# A nanobody against a VapC family toxin

The target was a type II toxin-antitoxin system VapC family toxin from a Nitrospirota bacterium.

Target sequence: MTETVFVDSFAWIAAINKSDDYHEISLKAIETFLKNGIKLITSNYVIIETINALSKAEFRKAVAEFVDKLEKSPSVEIITITDEIYNNAWMLYQQRMDKDWGITDCTSFEVMRIFNIKKAFTNDKHFEQAGYFLVLK

Starting nanobody, numbered sequentially along the chain: EVQLVESGGGLVQPGGSLRLSCAASDYTFSTYSMGWYRQAPGKGREFVAAIFPGGNTRYADSVKGRFTISRDNSKNTVYLQMNSLRAEDTAVYYCAAFESVLLGPDYWGQGTQVTVSS

Backbone model:
């Protein structure tokens, strides 16, 4: 069975932005995952969040090129958030009145639940709070 | 710059088989990931299969169990064995080469037509 890691916007932002403190670490980790046969999964909502986080004009070309190539990559599966996934994520959002989880996080948790993914490539503690292991600690 | 030339396309009946070949011009072939993409009329190019320098492979769900990608580094050639062909496999098939293991293709061939028809 192939091991799978969910990739959050933190990792994509770091991979795109050469000035990010985690740029080299993120690229090296991704290359190591792929070398070891690990499948990478993300979602279209995570991609949207990544694009929006790098909205400044100076990033426009780099973001567009990266996303265009990522969408054609055999190494990454980009899950489309369906109405079913969204509705389940929305229910989770409503149930956890005690958490600061955004709706994008809740859709990520639902994808991880459906695909039985235990590990996330992120430094976002919300994933840890939801019971997932962070592969970049 | 890598030049890629596909061959082996043609007309085949449903349930039949074809083997596509892609010859690469670059002496550093063994360092590239290689792949096959296809484009049906009126649609964008879609991923079919990839083989990485270490030998790991990836397949689109629609072709798993029917198609096999392989490479021969001594001949700078990548192959796609297509079995149990279906009408929906009809497309122009493109060979592709990747500089990055993460990102999609940097180089494309001109394509070879595969038609699956009764």

Every verdict on binding came from computation on a predicted interface; neither structures nor outcomes were measured.

## CDR2 and CDR3 side chains

Round 1 introduced R58M+L103V into the starting nanobody, the first reference. R58 in CDR2 had hydrogen-bonded to the backbone of target I38, and L103 in CDR3 had rested against target F66, K69 and L70. The variant was a poorer predicted binder, with no reliable placement on the target. Methionine cannot replace arginine's hydrogen bond and valine has less reach than leucine, so either loss could have been responsible.

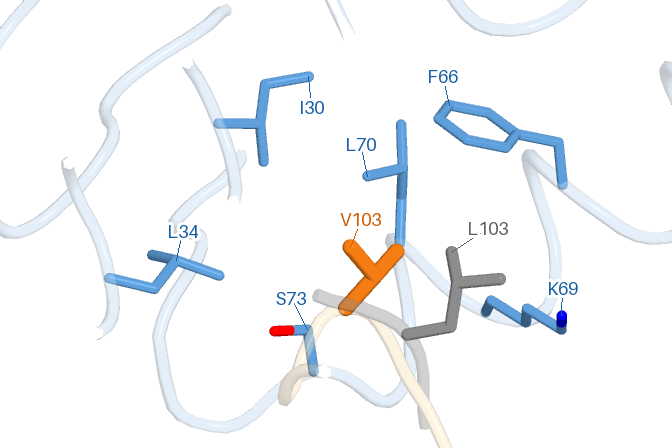
L103V near target I30, L34, F66, K69, L70 and S73, with the old side chain gray, the new one orange and target residues blue. The close-ups each come from a single predicted structure, whose polar contacts are dashed; some don't hold up in repeat predictions, and the text doesn't count them.

Round 2 made N56L+F98L. N56 in CDR2 had grazed target K35, while F98 in CDR3 had lain against target P74. The pair outperformed the start in silico and became the reference. L56 now brushed target G37, and L98 kept the nonpolar contact with P74. These small differences did not explain the gain, and neither mutation could be credited alone.

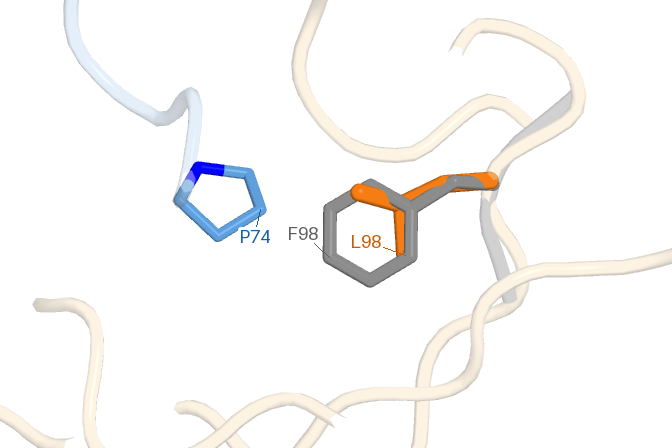
F98L beside target P74.

## CDR3 against the target's helices

In round 3 the mutations were L56Y+V101T. L56 had only skimmed target G37, whereas V101 in CDR3 had leaned on helical E31 and L34 of the target and made a backbone hydrogen bond to target S75. The combination was computed to be strongly unfavorable, and its pose was uncertain. Threonine puts a hydroxyl where valine has a methyl, which may have unsettled the loop, although the bulkier Y56 could also have contributed.

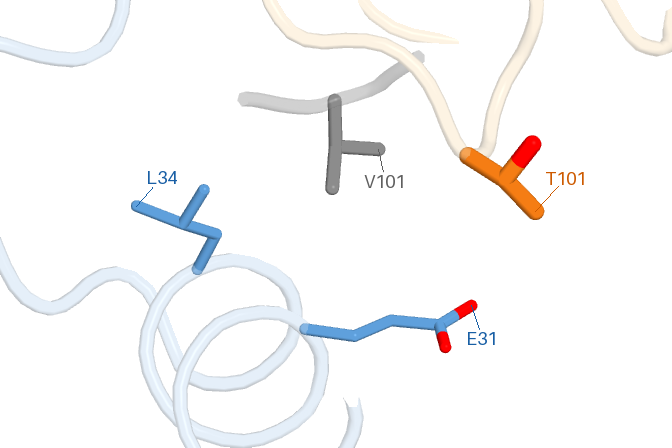
V101T laid onto the reference pose, with target E31 and L34.

Round 4 combined L56S+L102Y. In contrast to the peripheral L56, L102 in CDR3 had nestled among target W12, I30, L34 and L70, with its backbone hydrogen-bonded to target S73. This variant underperformed badly in silico. No dependable pose emerged. A long, rigid tyrosine with a polar tip plausibly fitted that hydrophobic patch less well than leucine, though the serine's share was unknown.

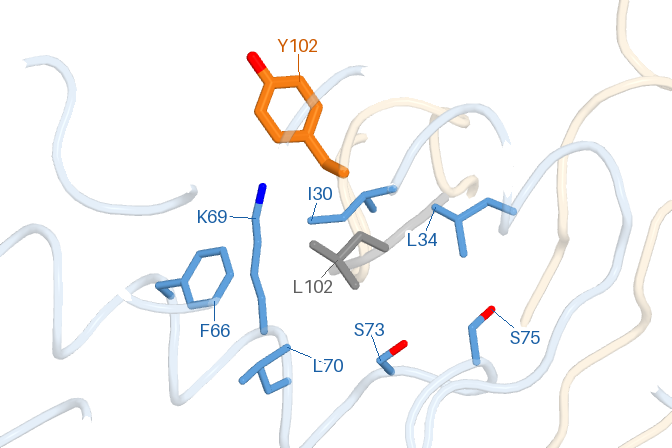
L102Y among target I30, L34, F66, K69, L70, S73 and S75.

Round 5 paired L102Y+P105Y, replacing the same leucine and a CDR3 proline that had lightly touched target K69 and K72. The pair was predicted to be very harmful, and the complex could not be modelled with confidence. Recurrence of the result strengthened the suspicion against Y102, but removing proline's backbone constraint might also have loosened the loop.

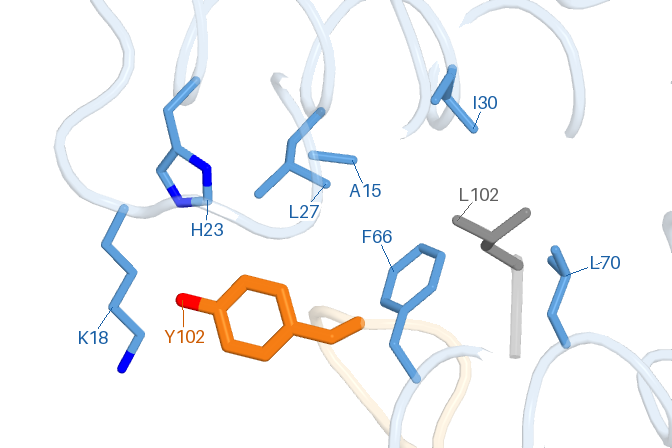
L102Y laid onto the reference pose, with target A15, K18, H23, L27, I30, F66 and L70.

Round 6 brought V101R+G104N. V101 had contacted target E31, L34 and S75, and G104 in CDR3 had shared a backbone-to-backbone hydrogen bond with target K69. The result was a much poorer predicted binder without a settled pose. Arginine might in principle have paired with E31, but it is far larger than valine. Asparagine may also have crowded a spot where glycine let the two backbones approach.

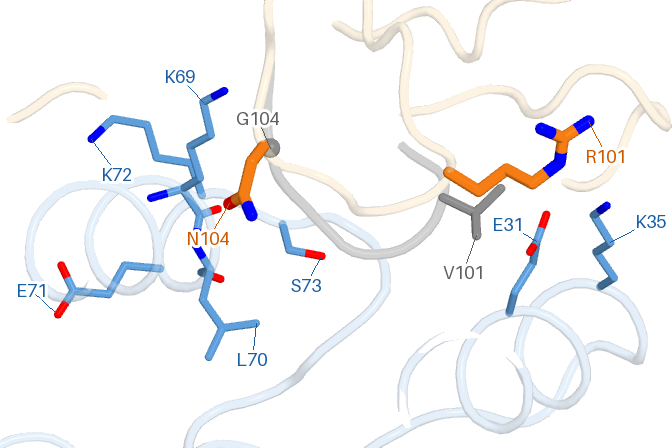
V101R+G104N laid onto the reference pose, with target E31, K35, K69, L70, E71, K72 and S73.

Round 7 tested V101T alone, at the valine that had lain against target E31 and L34 and bonded through its backbone to target S75. It fell far short of the reference in silico. T101 kept only a faint touch on L34. Binder P105 gained contact with target K72, but L102 lost target W12, L70 and the hydrogen bond to S73. In this background, a nearly shape-preserving mutation apparently dislodged the neighboring leucine, and it could have accounted for round 3 by itself.

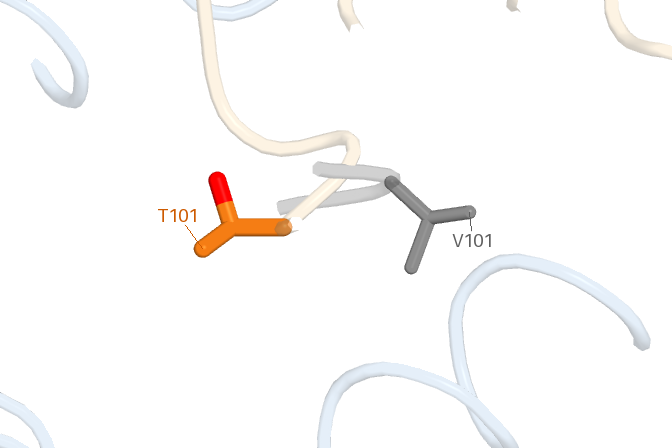
V101T with the old binder laid onto the new pose, and no target residue near enough to draw.

Round 8 made the single mutation L102T, at the residue that had occupied the patch of target W12, I30, L34 and L70. It was computed to be unfavorable. T102 merely grazed target L34 and K69, and binder V101 lost L34 and its hydrogen bond to target S75. Binder L103 traded K69 for I30 and L34, while R58 bonded to the backbone of target G37. Threonine was probably too short and polar to replace leucine, and the rearrangement did not make up for it.

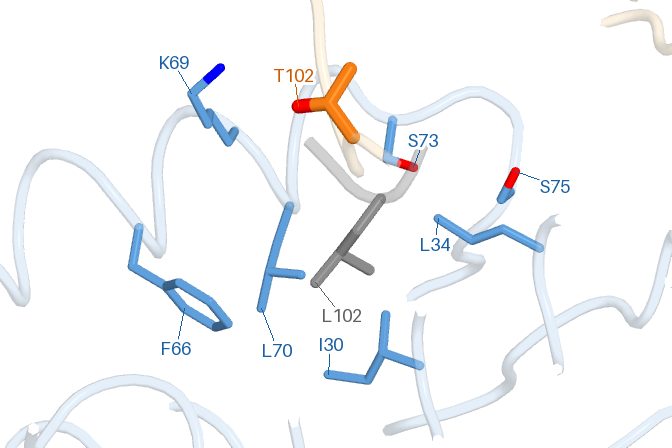
L102T near target I30, L34, F66, K69, L70, S73 and S75.

Round 9 introduced R58K+L102K. In the reference, R58 had hydrogen-bonded to the backbone of target P74, and L102 had sat in the hydrophobic patch. The two lysines were predicted to be severely harmful, leaving no credible pose. Burying a charge among nonpolar residues is costly, which made K102 a likely cause. K58 kept arginine's charge but not its hydrogen-bonding geometry, and may have added to the loss.

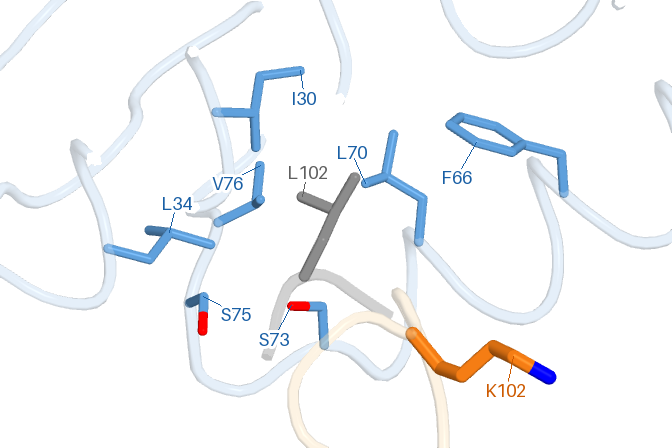
L102K laid onto the reference pose, with target I30, L34, F66, L70, S73, S75 and V76.

Round 10 joined V101T+D106G. V101 had adjoined target E31 and L34, and D106 in CDR3 had formed a salt bridge with target K69. This design underperformed by a wide margin in silico, and its placement was unresolved. Glycine could not sustain the salt bridge, but V101T alone had already been costly in this reference, so the aspartate's value could not be read separately.

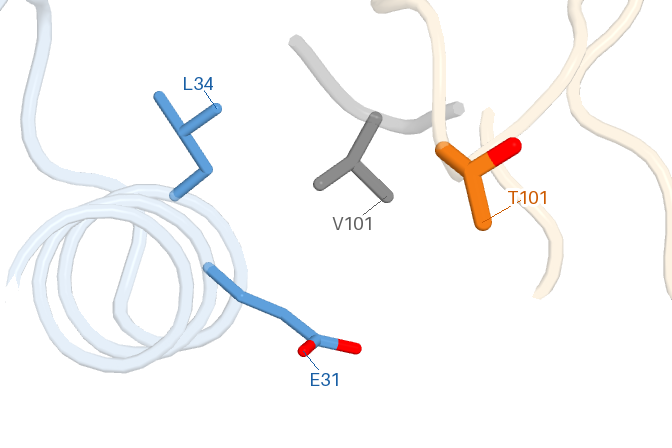
V101T laid onto the reference pose, beside target E31 and L34.

Round 11 altered both CDR3 leucines with L102A+L103Y. Between them they had covered target W12, I30, L34, F66, K69 and L70. A far poorer predicted binder resulted, again lacking a trustworthy pose. Alanine removed much of one hydrophobic side chain, and the added bulk of tyrosine next door presumably could not fill the same space.

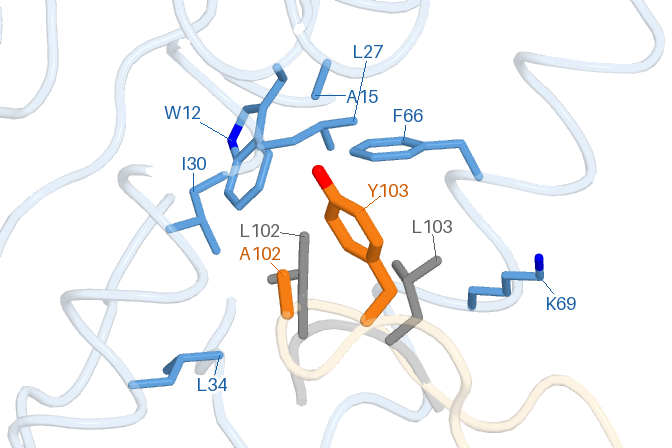
L102A+L103Y with target W12, A15, L27, I30, L34, F66 and K69.

Round 12 tried V101I+G104N, changing the valine beside target E31 and L34 and the glycine bonded to the backbone of target K69. The pair was computed to be highly unfavorable, and no clear binding mode was found. Isoleucine is a conservative replacement, so suspicion fell on N104, shared with round 6. Position 101 had been sensitive to small changes, however, and the cause remained open.

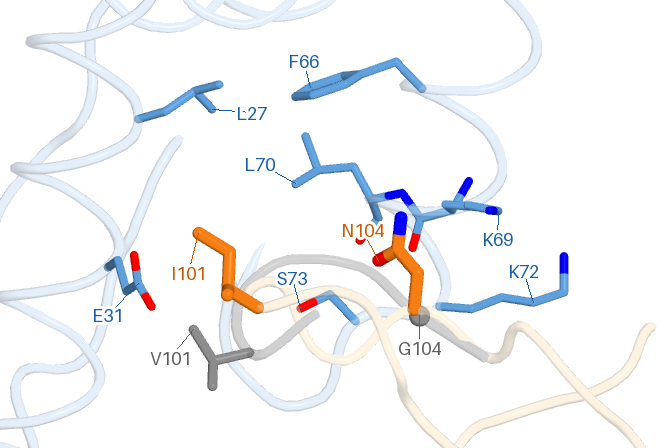
V101I+G104N laid onto the reference pose, with target L27, E31, F66, K69, L70, K72 and S73.

## The CDRs and the target's P74 loop

Round 13 placed G54P in CDR2, where the glycine had made no steady contact with the target. It was predicted to be harmless but no real help, so the round 2 design remained the reference. P54 likewise stayed clear of the target, while binder R58 gained contact with target S75. The position seemingly lay far enough from the interface to accept a stiffer backbone.

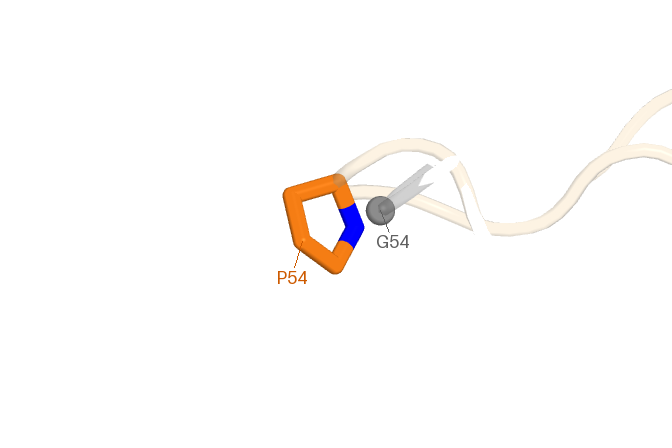
G54P, with no target residue close enough to be drawn.

Round 14 combined S33A+V101T. S33 in CDR1 had had no lasting target contact, and V101 had met target E31, L34 and S75. The variant was a better predicted binder and became the reference. A33 made no steady contact either, but T101 now lay against target L27. Binder L102 left target W12 and I30 and gained K35, L103 gained L34, and R58 moved its hydrogen bond from the backbone of P74 to that of G37.

Only S33A separated this design from that of round 7, so alanine changed how the threonine variant fared. It may have let CDR3 settle differently, although the contacts did not show how, and S33A was never tested with V101.

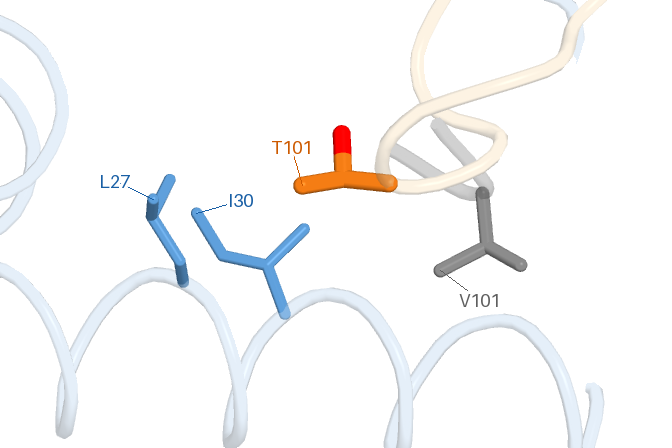
V101T with the old binder laid onto the new pose, beside target L27 and I30.

Round 15 applied L98F, restoring the original residue where leucine had contacted target P74. The reversion outperformed the reference in silico and was carried forward. F98 also lay against P74, and binder L103 gained target K69, while binder A50 and F52 lost their contacts with P74. An aromatic face stacks well on proline and may have suited the rearranged interface. This hinted that N56L had driven the gain in round 2, but the backgrounds differed.

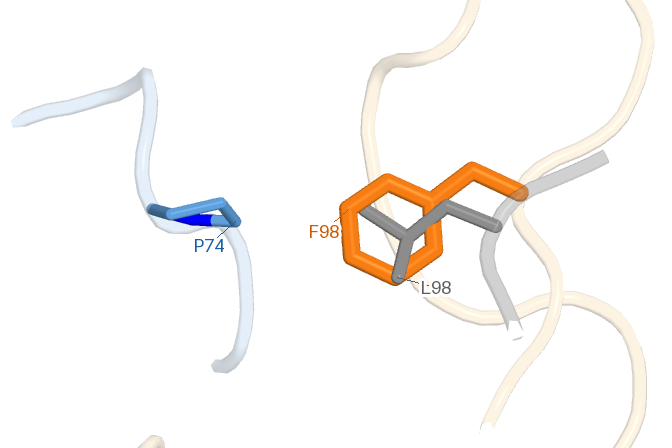
L98F against target P74.

Round 16 made F52S+D106Y. F52 in CDR2 had brushed target L34 and S75, and D106 had held the salt bridge to target K69. The pair was predicted to be very harmful and was not kept. The pose shifted, with Y106 resting against K69 and S52 only grazing target P74 and S75. Binder Y37 and R58 lost their hydrogen bonds to the backbones of target K72 and G37. Binder F47 moved from P74 to K72, while A50 and L56 met P74. Losing the charge pair may have released the pose, though F52S could not be excluded.

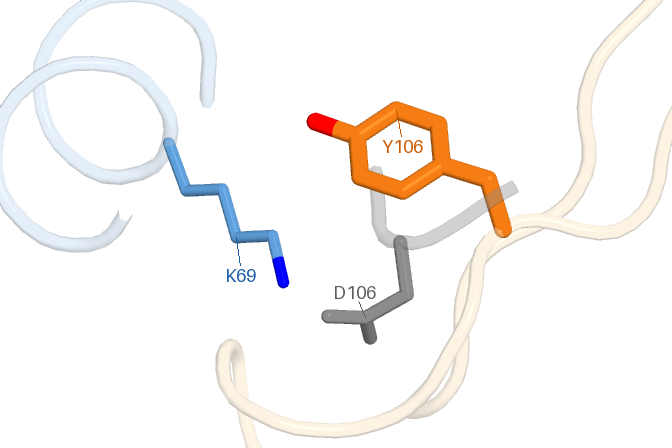
D106Y beside target K69.

## The interface as a whole

The best design came from round 15 and carried S33A+N56L+V101T. It was a far better predicted binder than the start, with a confidently modelled interface.

Final sequence: EVQLVESGGGLVQPGGSLRLSCAASDYTFSTYAMGWYRQAPGKGREFVAAIFPGGLTRYADSVKGRFTISRDNSKNTVYLQMNSLRAEDTAVYYCAAFESTLLGPDYWGQGTQVTVSS

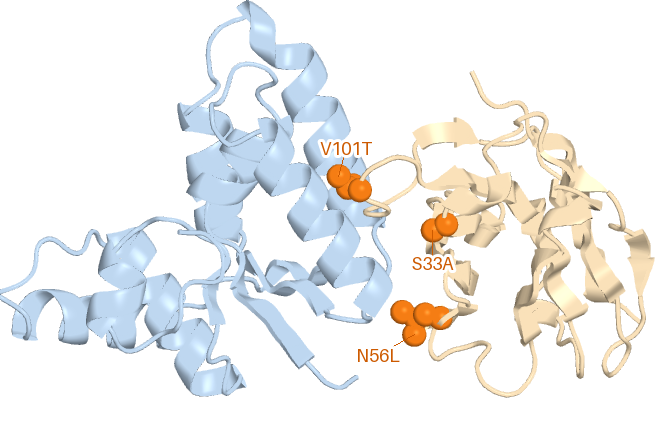
The whole final complex, with the target pale blue, the binder pale orange and side chains that differ from the start as orange spheres.

The predictions favored a CDR3 that laid leucines on the target's helices. Binder L102 met target E31, L34 and K35, while L103 covered L34, F66, K69, L70 and V76 and made a backbone hydrogen bond to S73. Binder T101 contacted target L27 and I30, but was favored only together with A33.

Around this core, the modelled interface used aromatic residues and well-placed charges. Binder F47 and F98 lay against target P74, with phenylalanine preferred over leucine at 98 in the final background. Binder Y37, P105 and W108 contacted target K72, with Y37 also bonding to its backbone. Binder R58 hydrogen-bonded to target G37 and S75, and D106 paired with target K69.

The predictions argued against small, polar, charged or bulky replacements for binder L102, and against V101T without S33A. Variants that replaced binder R58, L103, G104, P105 or D106 also fared worse in silico, though always alongside another mutation, so keeping those residues was the cautious reading.